A phenylalanine in a loop presents its aromatic ring at the binding site of HypA, a bacterial hydrogenase maturation factor. The rest of the site combines strands, helices and loops, with hydrophobic side chains interspersed among acidic ones.

The target sequence is: MHELYLAESIINIVGDYAARDGFKKVNSVSLSYGRLSCIEAKTLQFAFDVQAKGTPAQGAALEFQVLPAIVHCFSCEKDLEVKAHTGTCPSCGGYEVILTAGTEELQILELDVD

The starting minibinder, 81 residues long, is: QRLNLNTFPKPLFWAMIVVEAGVEEVERIARENGYEVIEVEEEGGRYHVWMARRDLESPEEARRRAVELGRKIRRRLRELQ

In silico complex, binder last:
Amino acid sequence: MHELYLAESIINIVGDYAARDGFKKVNSVSLSYGRLSCIEAKTLQFAFDVQAKGTPAQGAALEFQVLPAIVHCFSCEKDLEVKAHTGTCPSCGGYEVILTAGTEELQILELDVD
Amino acid sequence: QRLNLNTFPKPLFWAMIVVEAGVEEVERIARENGYEVIEVEEEGGRYHVWMARRDLESPEEARRRAVELGRKIRRRLRELQ
Repeated sequence: MHELYLAESIINIVGDYAARDGFKKVNSVSLSYGRLSCIEAKTLQFAFDVQAKGTPAQGAALEFQVLPAIVHCFSCEKDLEVKAHTGTCPSCGGYEVILTAGTEELQILELDVD
Repeated sequence: QRLNLNTFPKPLFWAMIVVEAGVEEVERIARENGYEVIEVEEEGGRYHVWMARRDLESPEEARRRAVELGRKIRRRLRELQ
């Protein structure tokens, strides 16, 4: 249901832009979200395809940029990519870390229109 | 034709620091640096303190500010030992 809400939001934003700028067809929607967010790209694509029918967003391809999850380890003095927020440094195993990226909410970056 | 749609207001940027104690002090320092503590999870005798803020221009700036915040928190917590 998270993806249902997100798809609706995308379609509303696209519709607002279509009314404002006068375009009638969107070819693609470029999106970003953090790797650690709970977004399922296939589910979002499906929800979007169903809900976009009869709107300017109908038929648009969704293009996803998944942003990496990054911790800074104060013991190693390094930024390190992680696949999950386990609270540990993937290099030394220590706990002196701060997660600094990977939880970004969905954002619409660009539309490609005719 | 590509239309840039970066949403308004600016996005929410998150950080999560692991500490063994001093969550109240973490909250104080976070507020002083423009962050709000949203959630605190306890795991294995440690706290995972989730913080968020707006008003940053890029993910790169957000990472830099989060590391800077982490250093301030760690310095303060060491002073309290």

All structures and binding effects here are model predictions, so experiments might show something different.

At the start, the binder pairs its first strand with target L111 and V113, and its third strand with target V97 and L99. Its second helix lies across target H72, F74 and T100. Each design makes one swap in the template, meaning the best design so far, and is compared with it.

The swap L3->V, in the binder's first strand, leaves predicted binding about the same. Leucine rests against target F23 and V113, while the shorter valine loses both contacts and keeps the backbone hydrogen bond to target L111. Binder Q1 also gains a hydrogen bond to target D112. The lost packing may be dispensable or compensated, and the template keeps leucine.

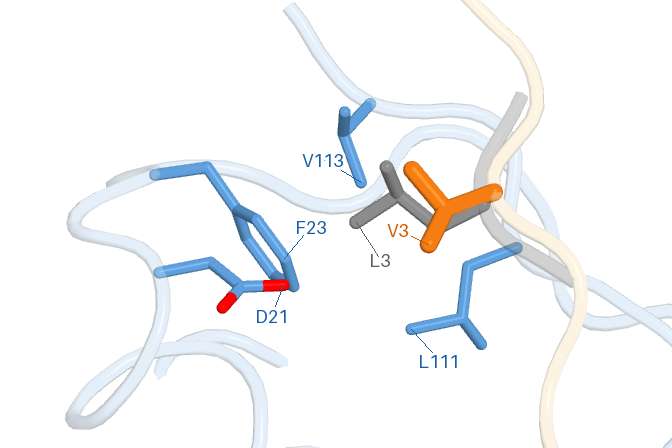
L3->V near target D21, F23, L111 and V113, with the old side chain gray, the new one orange and target residues blue. Each close-up shows one of several predicted models, with close polar atoms joined by dashes; the description keeps to bonds found in a majority of the models.

With P9->V, in the second strand, predicted binding is stronger. Proline makes no lasting contact, whereas valine nestles against target I10, L106 and I108 and forms a backbone hydrogen bond with L106. Binder N6 gains hydrogen bonds to target Q107, I108 and L109, although binder P11, A15 and W50 lose some packing. Proline lacks the amide hydrogen used in strand pairing, so valine probably helps both by extending the pairing and by covering a hydrophobic patch. This design becomes the template.

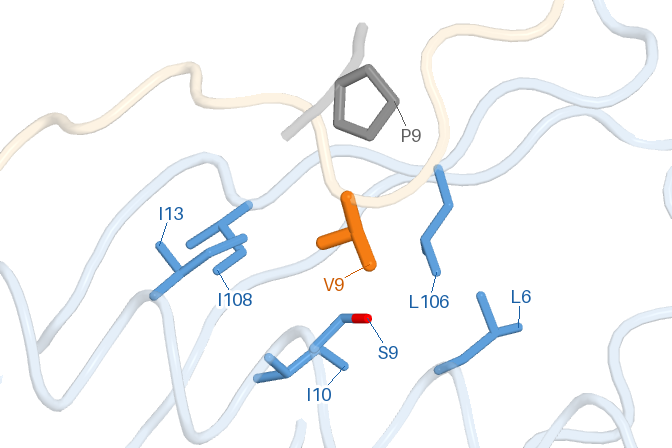
P9->V near target I10, L106 and I108, with the old binder overlaid on the new pose.

Back in the first strand, L3->W gives weaker predicted binding. Tryptophan keeps the backbone bond to target L111 but lies against D21 instead of F23 and V113, and binder T7 loses contact with target I13. Since valine gives up the same F23 and V113 contacts without a penalty, the ring's bulk is the likelier problem.

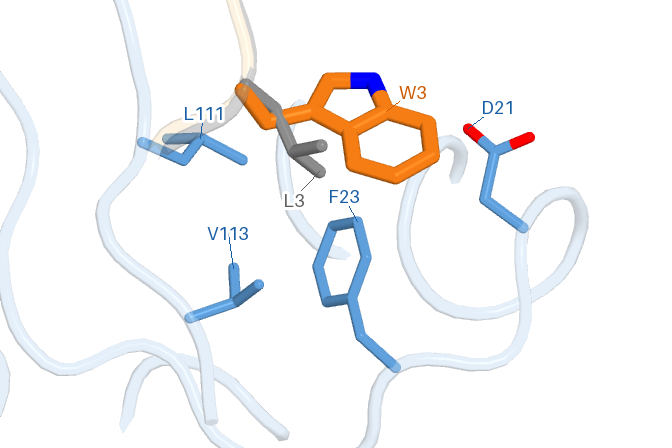
L3->W with target D21, F23, L111 and V113.

Predicted binding is weaker for R74->L, in the second helix. Binder R74 lies against target F74 (the shared number is a coincidence) and forms a salt bridge with target E96. Leucine still touches the ring but has no charge to offer the glutamate, which may account for the loss.

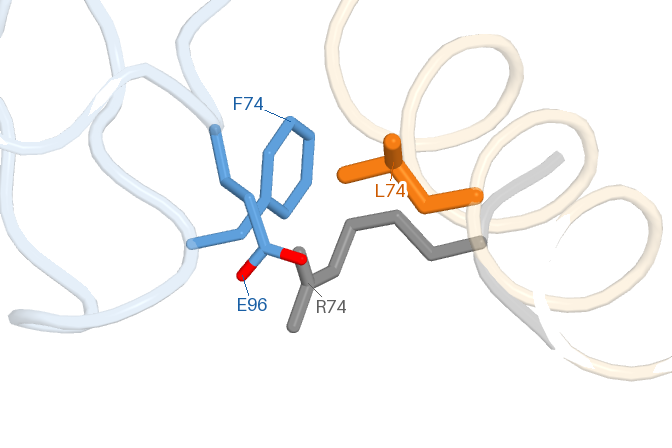
R74->L beside target F74 and E96.

At the same position, R74->K weakens predicted binding too. Lysine retains both the contact with target F74 and the salt bridge to E96, so the contacts do not explain the result. Positive charge alone seems insufficient, and arginine's reach or flat guanidinium group may matter. The template keeps R74.

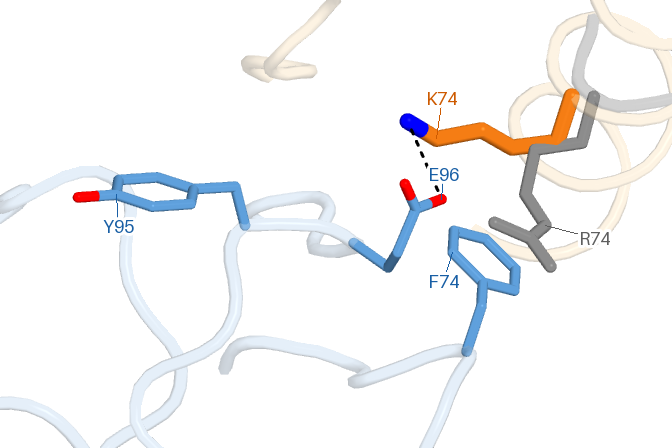
R74->K beside target F74, Y95 and E96.

Earlier in that helix, P59->R makes predicted binding stronger. Proline only grazes target L67, A101 and E105. Arginine extends along target L67, P68 and A101, donates a hydrogen bond to the P68 backbone and forms a salt bridge with E105. Nearby, binder R63 trades its contact with target I70 for a salt bridge to D79. A long aliphatic stem with a charged tip appears to suit this partly nonpolar, partly acidic surface. The template now carries V9 and R59.

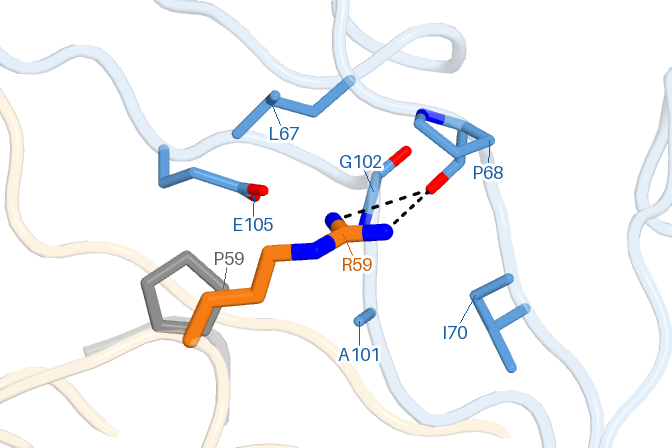
P59->R among target L67, P68, A101 and E105.

The design with L12->H, in the loop before the third strand, has weaker predicted binding. Leucine leans on target E104 and shares a backbone hydrogen bond with E105, but histidine hardly reaches either. Losing a backbone bond through a side-chain swap suggests that leucine helps position the loop.

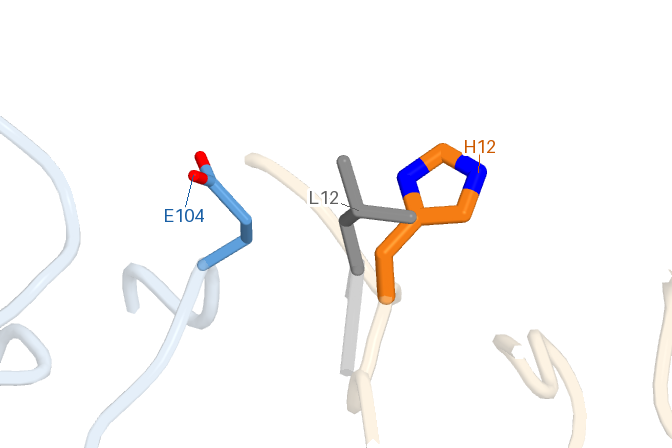
L12->H next to target E104.

In the fifth strand, R46->F has little effect on predicted binding. Phenylalanine sits against target Y95 just as arginine does, so an aromatic partner for the tyrosine brings no evident advantage. R46 stays in the template.

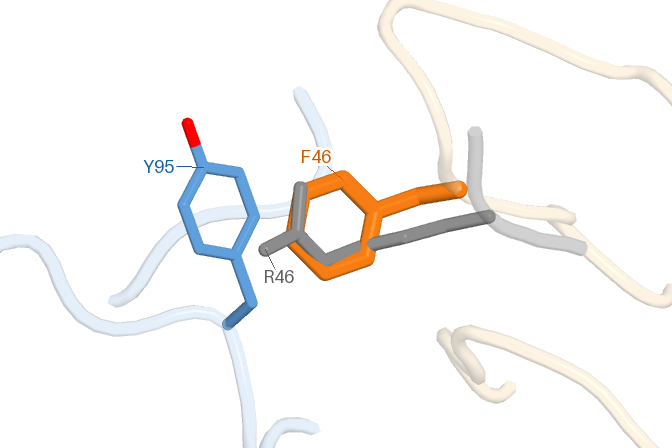
R46->F next to target Y95.

Made on the template that contains R59, the helix swap R74->L again yields weaker predicted binding. Leucine touches target F74 and E96 but cannot form arginine's salt bridge. Binder R78 now pairs with E96 instead, while binder L12 loses its hold on target E104 and E105. A replacement charge from the next helical turn is apparently not enough.

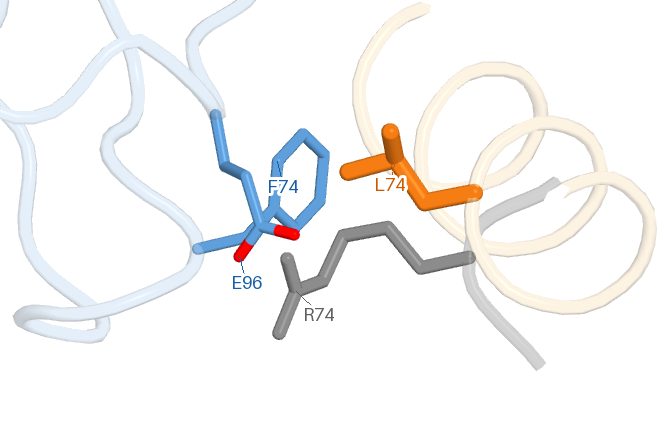
R74->L with target F74 and E96.

Predicted binding also weakens with F8->I, in the second strand. Both side chains contact target Q107, but binder N6 loses its hydrogen bond to that residue. Isoleucine may disturb the local strand geometry, though other contacts are gained and the cause is unclear. The template keeps F8.

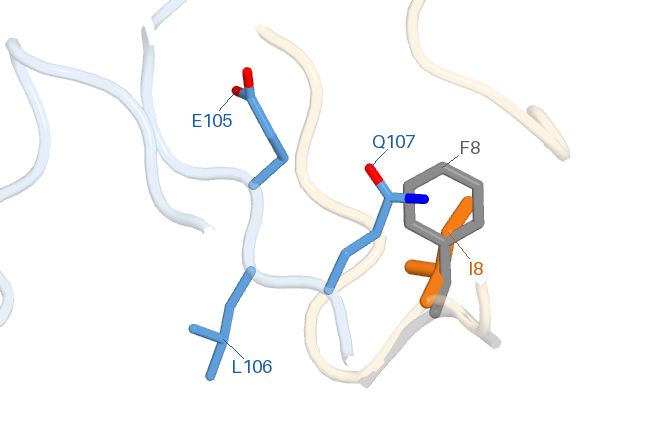
F8->I alongside target E105, L106 and Q107.

For R71->K, in the second helix, predicted binding is essentially unchanged. Arginine contacts target F74 and forms a salt bridge with E77, whereas lysine merely brushes F74. Salt bridges can contribute little when water competes for the charges, which may be the case here.

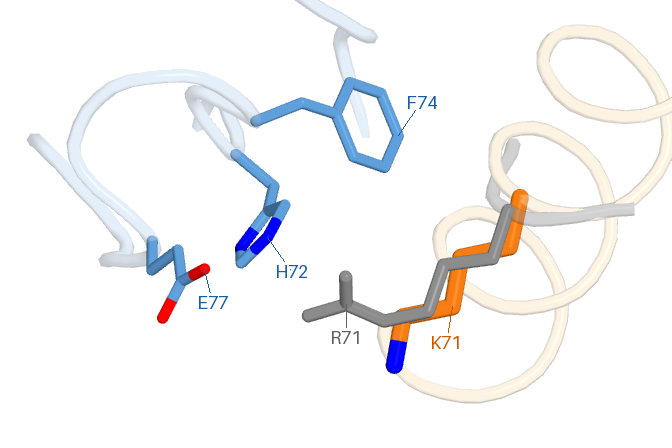
R71->K near target H72, F74 and E77.

The first-strand swap L3->R leaves predicted binding level with the template. Arginine gives up target F23, keeps V113 and the backbone bond to L111, and adds contact with Y17 and a salt bridge to D21. Meanwhile, binder Q1 loses its packing against target V113, and binder T7 its hydrogen bond to target Y17. The gains and losses may cancel.

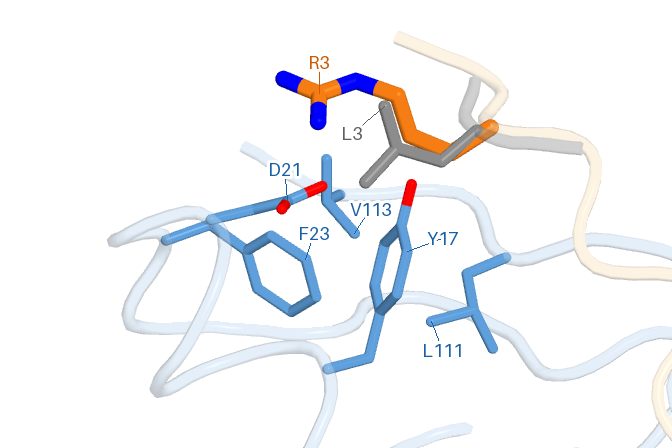
L3->R among target Y17, D21, F23, L111 and V113.

At the binder's N terminus, Q1->D makes little difference to predicted binding. Aspartate loses glutamine's packing against target V113 but preserves the backbone hydrogen bond to it, suggesting that the side chain contributes little.

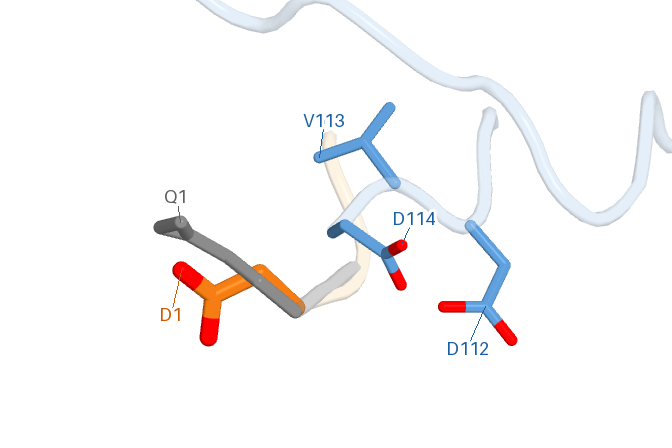
Q1->D near target D112, V113 and D114.

With the opposite charge, Q1->K, predicted binding again holds steady. Lysine keeps both the packing and the backbone bond with target V113, and gains no salt bridge to the neighboring aspartates. This position seems indifferent to charge, and the template retains Q1.

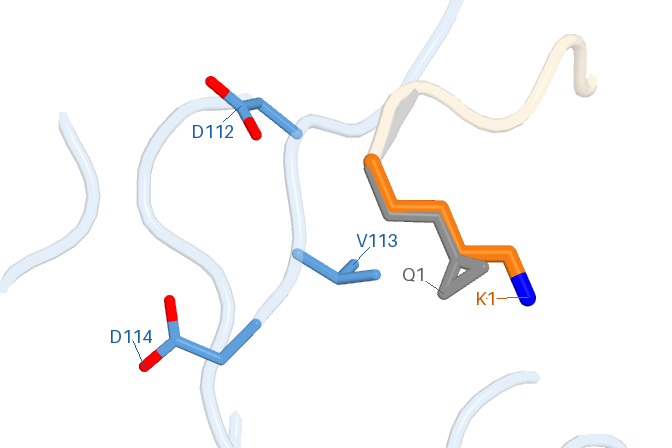
Q1->K near target D112, V113 and D114.

In the second helix, A62->G results in weaker predicted binding. Alanine and glycine both only skim target T100, so direct contact offers no explanation. Glycine tends to loosen helices, which could be why binder R59 loses contact with target A101. Binder L12 and F13 also lose their packing against target E104 and E105, respectively.

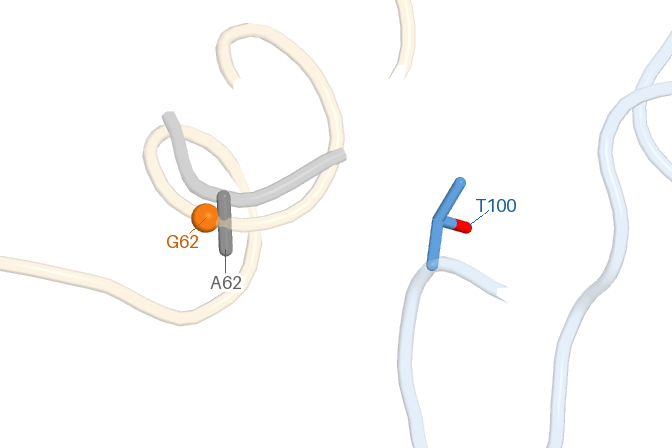
A62->G beside target T100.

Predicted binding stays much the same after R2->N, in the first strand. Arginine lies against target E110 and D112 and forms a salt bridge with E110, while asparagine makes only glancing contacts. This ion pair appears dispensable, but the swap is not carried forward.

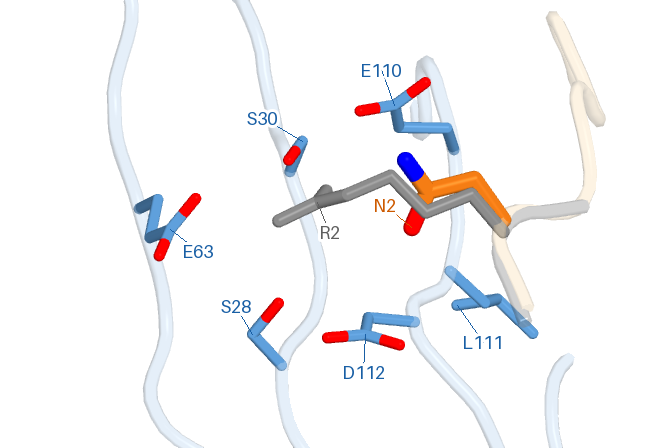
R2->N with target E110, L111 and D112.

Reversing a fifth-strand charge with R46->E gives comparable predicted binding. Glutamate largely loses the contact that arginine makes with target Y95, which suggests that this contact bears little of the load.

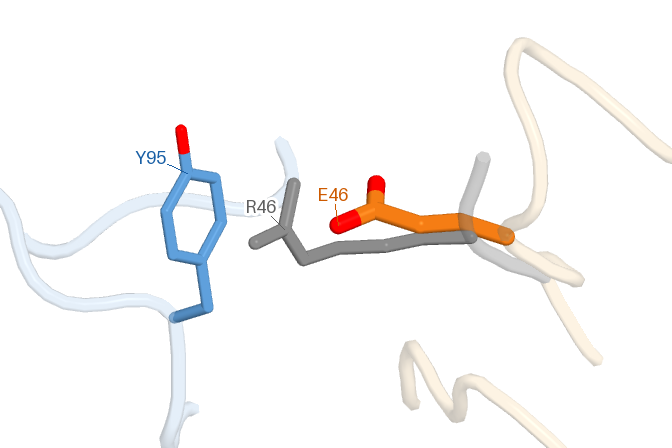
R46->E beside target Y95.

The design with R74->Y, in the second helix, shows weaker predicted binding. Tyrosine touches target F74 and E96 and forms a hydrogen bond to the V97 backbone, but the E96 salt bridge is gone. Even with added contacts from binder V18 and V67, it seems unable to replace arginine's combination of shape and charge.

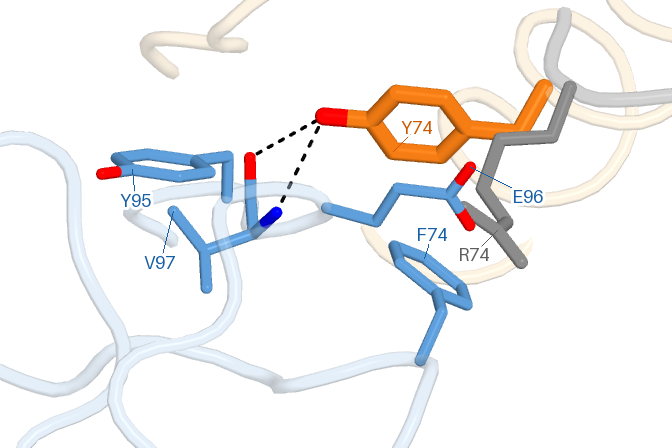
R74->Y among target F74, Y95, E96 and V97.

With R46->Y, in the fifth strand, predicted binding is about unchanged. Tyrosine takes over arginine's contact with target Y95, and binder V18 gains a backbone hydrogen bond to target V97, as it does with phenylalanine here. Neither brings an evident benefit, and the template stands.

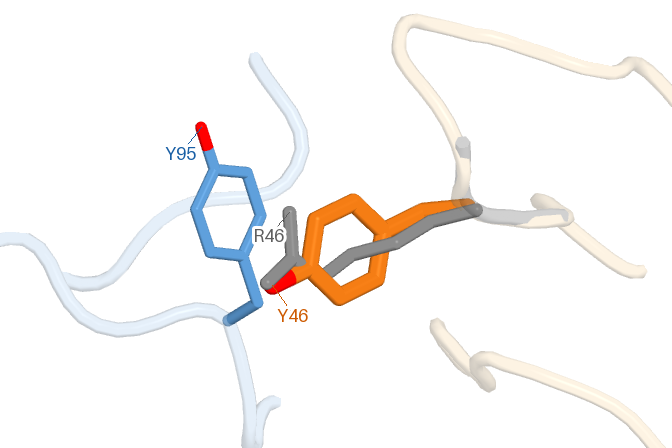
R46->Y beside target Y95.

The best design overall carries P9->V and P59->R. Its predicted binding is stronger than that of the starting design, and its interface is modelled with confidence.

Its sequence is: QRLNLNTFVKPLFWAMIVVEAGVEEVERIARENGYEVIEVEEEGGRYHVWMARRDLESREEARRRAVELGRKIRRRLRELQ

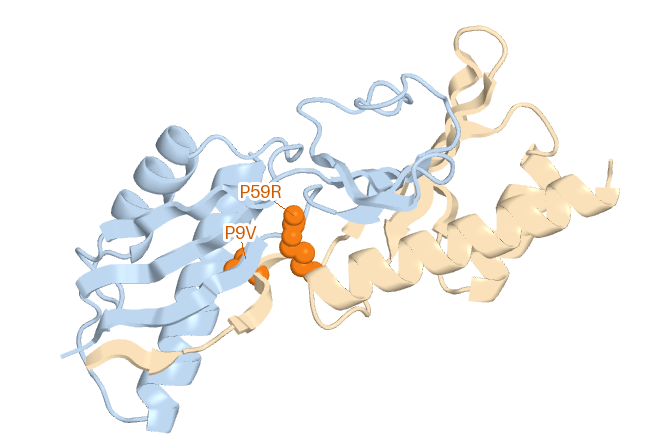
The whole final complex, with the target pale blue, the binder pale orange and the side chains from P9->V and P59->R as orange spheres.

Against HypA, the predictions favor a binder that pairs its backbone along target L106 to V113 and at L99, while a helix supplies arginines to nearby acidic residues. Binder position 9 is best served by a hydrophobic residue capable of strand pairing, such as valine, facing target I10, L106 and I108. Position 59 favors arginine, which reaches both the target P68 backbone and E105. At position 74, against target F74 and E96, arginine is preferred over leucine, tyrosine and even lysine.

The predictions also favor keeping binder F8, L12 and A62 over isoleucine, histidine and glycine, respectively, and avoiding proline at positions 9 and 59 and tryptophan at position 3. Binder positions 1, 2, 46 and 71 tolerate the swaps tried, and position 3 accepts valine or arginine, so these appear to offer the most freedom.